Biochemist: The target is RipA, an HTH-type transcriptional regulator from Actinomycetes. Its largely helical site mixes greasy side chains with polar groups, so how does a nanobody cover the former without leaving the latter unpaired?

Target sequence: MRGRGYFGRERRGHDQHRAEEAEDRPTVVRSFQARGALLRALCAILQADPGDRRTLAELGRHVGASGRTLSRLFRSDLGMTFPQWRTQLRLHHALILLTGRTPVTAVAHRCGWSSTSAFIEVFRRTFGHTPGSHPAG

Starting nanobody: QVQLVETGGGLVQAGGSLRLSCATSGFTLNIILSGWYRQAPGKERELVASISLFGNTKYADSVKGRFTISRDNAKNTISLEMNSLKPDDTAVYYCNIKELFNISVDNWGQGTQVTVSS

In silico complex, binder last:
């Protein structure tokens, strides 16, 4: 088993980003806004397609950050892992589809679950009832 | 937009306890992260404690073991139990939340004053 892809990632000699951080500014305020921009961009992608199956590394290339950086931001800024956050996003999309009377098996598939039973278990654990018993709108 | 109302602040002797409460409006499961921040005169606002939808907590080093954050989804409240209070804990305490679809937007209450006398 080789994890070489992660060990092959080396920091380049480009230091433009460090130069931009050279000025003395309130670090906390500046850090929140920079991290907020990355997380906001990621949220927008996945909100537009909750069933998107790209890895965090793949999504990171799109928003200009490494998967490691994004993983750290989810834990530090949101208090959860990216998979936990993605699950919440998918569950909220599922609520919308269930209100619109989409069949449970179709909801699971559209929201990115490979198994309807896995979806039902996660849904029940989160909302306290099964998707089949969820009130329709 | 979510409304936030902080209560529970006041004057307390060093070593005492207070319980802060933040009432939130809106759909509780859209609130993915909740927290308490504080700002003392002449200092920057700092995170005191946070709790995620899944119950994962984070505490500032200065309050670990003394403060406990909790979340009650049925009552739409976020609470901060503060024990063994010190004069250095004197600050305005602010409730903050992040929503699932607005994770970069800061939602702040008006704050509640906590004053710890020697």

Structural biologist: We can explore that through changes to the binder, numbering each chain sequentially. All structures and effects here are computed, with no experiment to confirm them.

Biochemist: What about asparagine 56 to glutamate in CDR2, with isoleucine 103 to arginine in CDR3?

Structural biologist: That underperforms the start in silico. The original Asn56 hydrogen-bonds to the target's Gly79 backbone, and Ile103 rests on its Leu39, Cys43 and Leu78. Charge may suit neither spot, but the variant cannot be placed reliably.

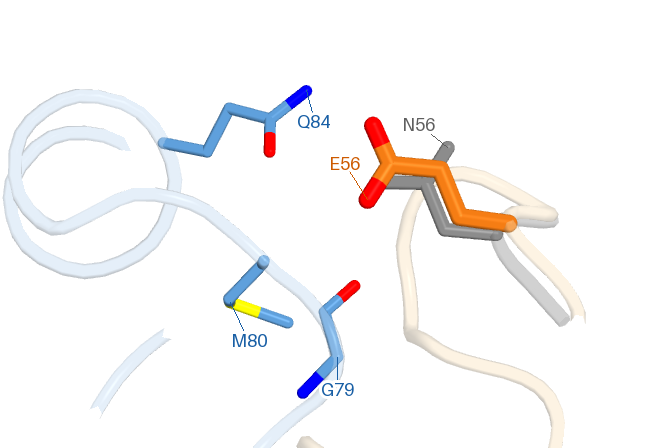
Asparagine 56 to glutamate, overlaid on the earlier pose near Gly79, Met80 and Gln84, with the old side chain gray, the new orange and target residues blue. The close-ups each come from a single predicted structure, whose polar contacts are dashed; the discussion ignores those that don't recur across predictions.

Biochemist: And phenylalanine 101 to leucine, in CDR3?

Structural biologist: A large predicted gain, making this the best design so far. Leucine keeps the ring's contacts with target Gln47 and His92, gives up Leu89, and adds a backbone hydrogen bond to Gln47. The smaller side chain may let the loop settle more comfortably.

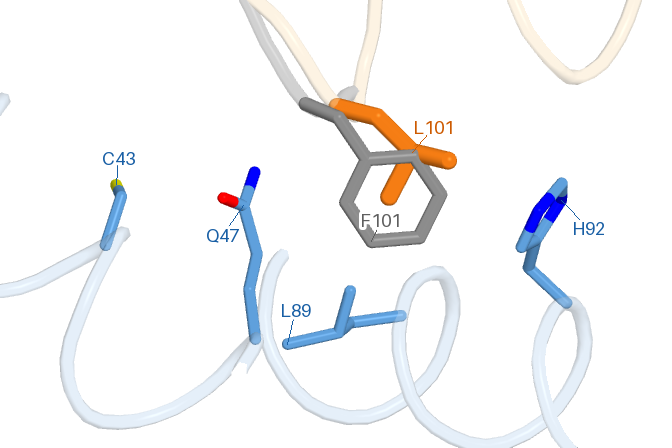
Phenylalanine 101 to leucine, beside target Cys43, Gln47, Leu89 and His92.

Biochemist: Keeping Leu101, what of phenylalanine 54 to valine in CDR2, with leucine 100 to phenylalanine in CDR3?

Structural biologist: Predicted binding is much weaker. Before the changes, Phe54 covers target Met80, Gln84 and Gln88, while Leu100 nestles among Trp85, Gln88, Leu89 and His92. A ring might crowd that space, though no dependable pose emerges to check.

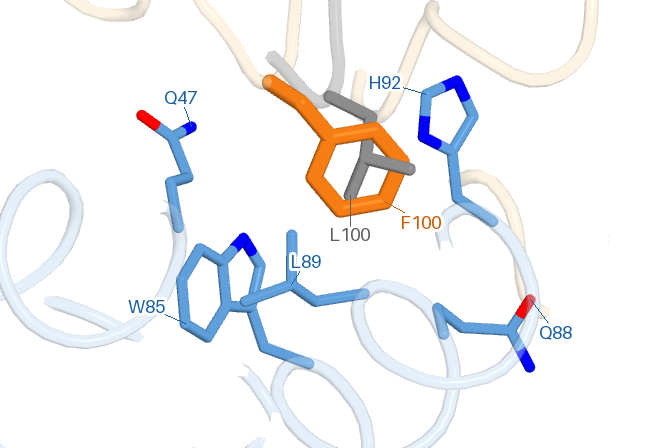
Leucine 100 to phenylalanine, among target Gln47, Trp85, Gln88, Leu89 and His92.

Biochemist: Leucine 101 to phenylalanine, with serine 104 to glycine?

Structural biologist: A large predicted loss. The ring regains target Leu89, but the Gln47 hydrogen bond goes, and glycine only grazes Arg40, where serine rests. Binder Ser52 and Asn56 also lose their bonds to Gly79. Undoing the leucine change could account for much of this.

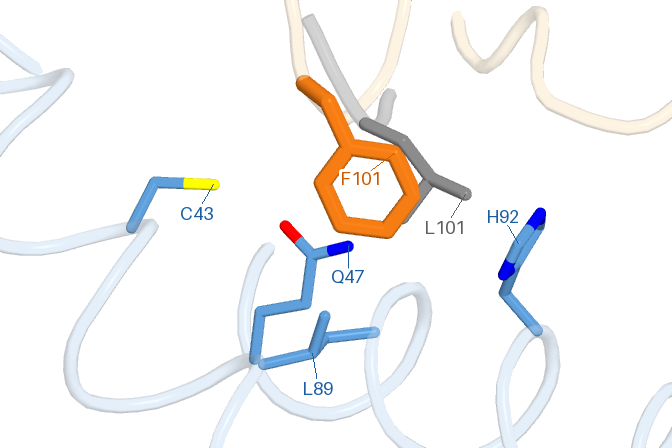
Leucine 101 to phenylalanine, near target Cys43, Gln47, Leu89 and His92.

Biochemist: How about lysine 58 to leucine in CDR2, with leucine 101 to serine?

Structural biologist: It underperforms the best design so far in silico. Leucine cannot replace lysine's hydrogen bond to the target's Ser76 backbone. Ser101 hardly reaches Gln47 and leaves His92, probably being too short.

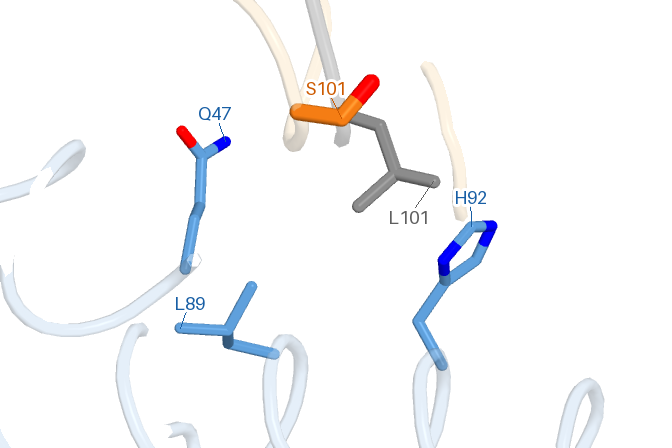
Leucine 101 to serine, near target Gln47, Leu89 and His92.

Biochemist: Leucine 53 to isoleucine and asparagine 56 to serine, both in CDR2?

Structural biologist: Predicted binding is weaker. Leu53 lies against target Gln88, whereas isoleucine, branching closer to the backbone, only brushes it and Met80. Serine seems too short to keep asparagine's hydrogen bond to Gly79.

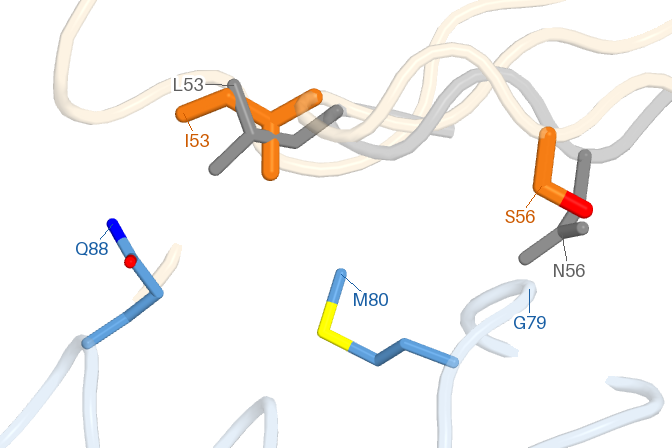
Leucine 53 to isoleucine and asparagine 56 to serine, by target Gly79, Met80 and Gln88.

Biochemist: Leucine 33 to isoleucine in CDR1, with lysine 58 to asparagine?

Structural biologist: This underperforms badly in silico. The changes reshape a side chain touching target Leu78 and shorten the one bonded to Ser76. Either could matter, and the modelled placement is too uncertain to say which.

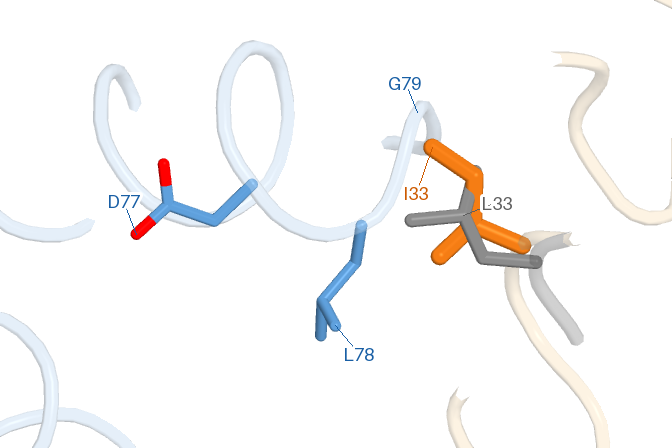
Leucine 33 to isoleucine, overlaid on the earlier pose near target Asp77, Leu78 and Gly79.

Biochemist: What happens with serine 52 to alanine in CDR2, plus leucine 101 to glutamate?

Structural biologist: Predicted binding is far weaker. Alanine lacks the hydroxyl that bonds to target Gly79, and glutamate puts charge where leucine meets Gln47 and His92. Both are plausible costs, but there is no trustworthy pose to inspect.

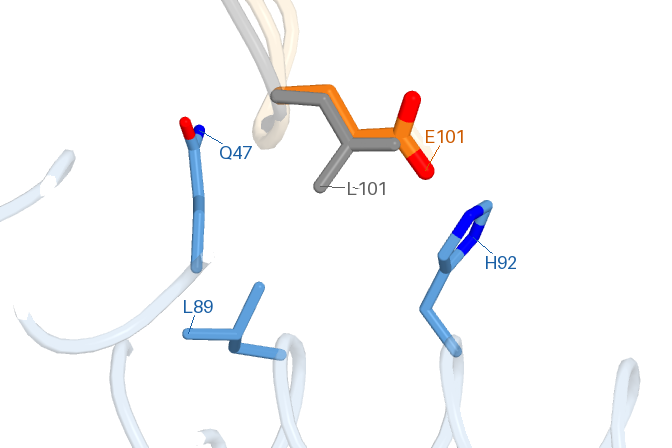
Leucine 101 to glutamate, overlaid on the earlier pose near target Gln47, Leu89 and His92.

Biochemist: Leucine 29 to serine in CDR1, with isoleucine 103 to glycine?

Structural biologist: The predicted loss is large. Position 29 leaves target Phe127 and merely skims His92, while position 103 lets go of Leu39, Cys43 and Leu78. The binder shifts and both Gly79 hydrogen bonds vanish, suggesting that nonpolar contacts help hold it in register.

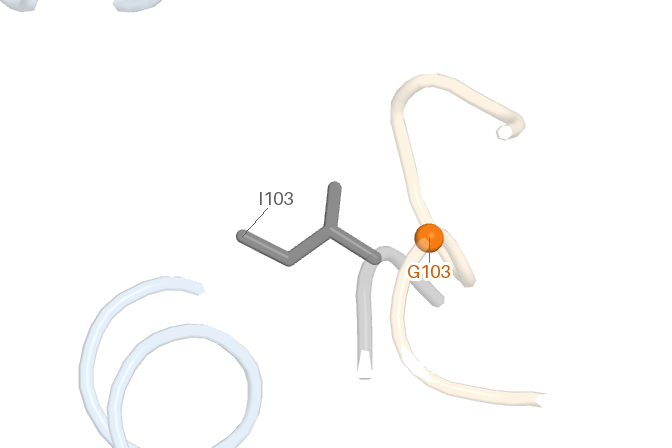
Isoleucine 103 to glycine, with the old binder overlaid on the new pose and no target residue near enough to draw.

Biochemist: Serine 52 to threonine, with serine 104 to isoleucine?

Structural biologist: It underperforms by a wide margin in silico. Thr52 still touches target Gly79, and Ile104 still touches Arg40, but neither Thr52 nor binder Asn56 hydrogen-bonds to Gly79. Threonine keeps a hydroxyl, so its extra methyl may be spoiling the geometry, although the isoleucine could contribute.

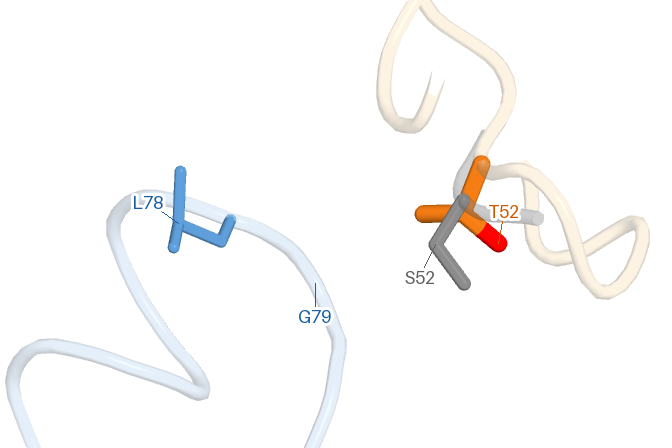
Serine 52 to threonine, beside target Leu78 and Gly79.

Biochemist: Threonine 57 to isoleucine in CDR2, with leucine 101 to phenylalanine?

Structural biologist: Predicted binding is much weaker. Neither residue at 57 makes lasting target contact. Phe101 adds Leu89 while keeping His92 and the Gln47 hydrogen bond, so contacts don't explain the loss, and that bond is probably not leucine's whole advantage.

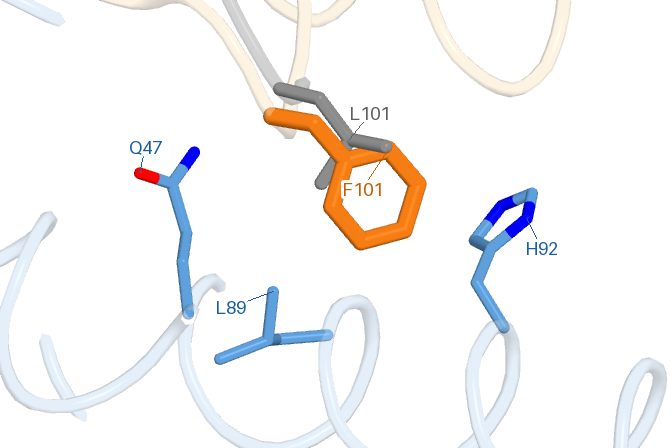
Leucine 101 to phenylalanine, alongside target Gln47, Leu89 and His92.

Biochemist: Leucine 53 to phenylalanine, with isoleucine 103 to proline?

Structural biologist: The pair outperforms in silico and becomes the best design so far. Phe53 keeps target Gln88 and reaches Thr126. Proline drops Leu39 but retains Cys43 and Leu78, perhaps stiffening CDR3. Binder Leu29 gains a backbone hydrogen bond to Gln88 and contacts with His92 and Leu95, while Ser52 leaves Gly79 and Ser104 leaves Arg40. Neither change can be credited alone.

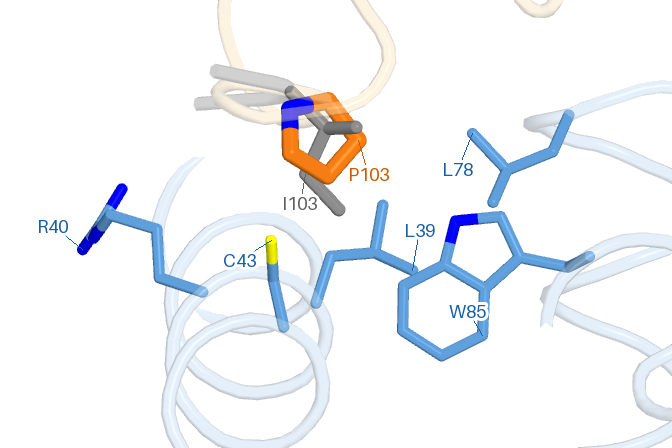
Isoleucine 103 to proline, near target Leu39, Arg40, Cys43, Leu78 and Trp85.

Biochemist: From that design, phenylalanine 53 to leucine and phenylalanine 54 to tryptophan?

Structural biologist: A large predicted loss. Position 53 gives up target Thr126, and Trp54 keeps only Gln84, shedding Met80, Thr87 and Gln88. The binder moves, its Leu29 losing His92 and Leu95 and its Ile31 losing a backbone bond to Gln88. The indole may be too bulky here.

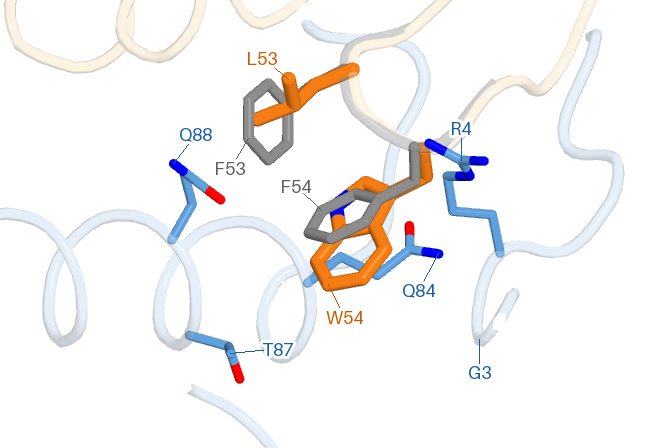
Phenylalanine 53 to leucine and phenylalanine 54 to tryptophan, with the old binder overlaid on the new pose, near target Gln84, Thr87 and Gln88.

Biochemist: What about leucine 33 to phenylalanine alone?

Structural biologist: Predicted binding is far weaker, and this single change is responsible. Leucine sits against target Leu78, and a rigid ring may not fit there, though the variant's pose is too doubtful to show a clash.

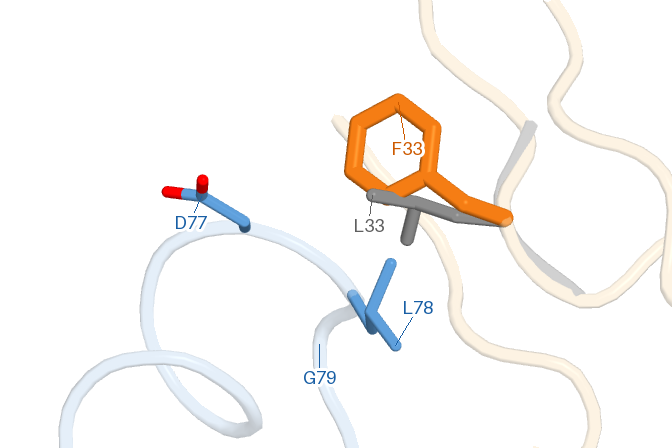
Leucine 33 to phenylalanine, overlaid on the earlier pose near target Asp77, Leu78 and Gly79.

Biochemist: Leucine 29 to phenylalanine, with phenylalanine 54 to proline?

Structural biologist: A predicted gain, so both are kept. Phe29 retains the Gln88 backbone bond and target Leu91, His92 and Phe127, and now also lies against Gln88 and Thr126. Binder Phe27 takes over Leu95. Pro54 keeps Met80 and Gln84 but releases Thr87 and Gln88. Binder Ser52 regains its Gly79 bond, while Ile31 loses its Gln88 bond and Phe53 leaves Thr126. The broad patch around position 29 seems to suit a ring, but the two effects cannot be separated.

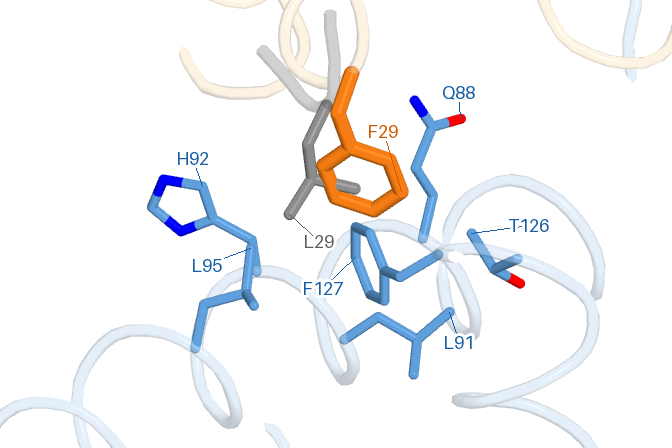
Leucine 29 to phenylalanine, among target Gln88, Leu91, His92, Leu95, Thr126 and Phe127.

Biochemist: Which design is best overall?

Structural biologist: That one, with Phe29, Phe53, Pro54, Leu101 and Pro103. It far outperforms the start in silico, and its interface is confidently modelled.

Final sequence: QVQLVETGGGLVQAGGSLRLSCATSGFTFNIILSGWYRQAPGKERELVASISFPGNTKYADSVKGRFTISRDNAKNTISLEMNSLKPDDTAVYYCNIKELLNPSVDNWGQGTQVTVSS

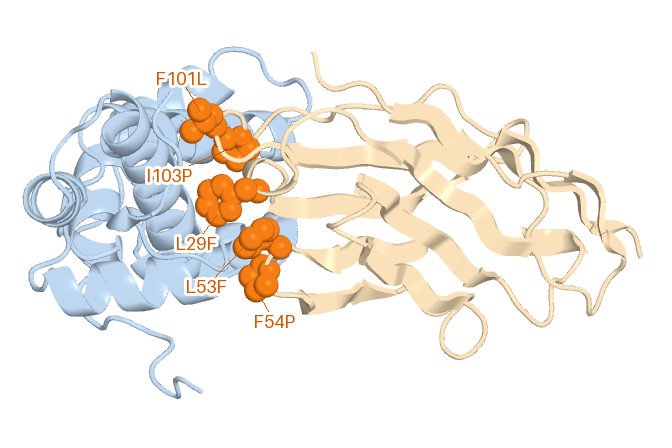
The whole final complex, target pale blue and binder pale orange, with side chains that differ from the start as orange spheres.

Biochemist: So what does this target want from a binder?

Structural biologist: The predictions favor well-fitted nonpolar side chains, supported by hydrogen bonds involving backbone atoms. In CDR3, that means Leu100 against target Trp85, Gln88, Leu89 and His92, Leu101 by Gln47 and His92, and compact Pro103 over Cys43 and Leu78. In CDR1, they favor Leu33 on Leu78 and an aromatic ring at 29 spanning Leu91, His92 and Phe127. In CDR2, Phe53 and Pro54 cover Gln88, Met80 and Gln84, while small polar Ser52 and Asn56 bond to the Gly79 backbone.

The clearest things to avoid are phenylalanine at 33 and at 101, each tested alone. Paired changes argue more tentatively against charge at 56, 101 or 103, serine at 29 or 101, glycine at 103, valine or tryptophan at 54, a ring at 100, and replacing Ser52 or Lys58.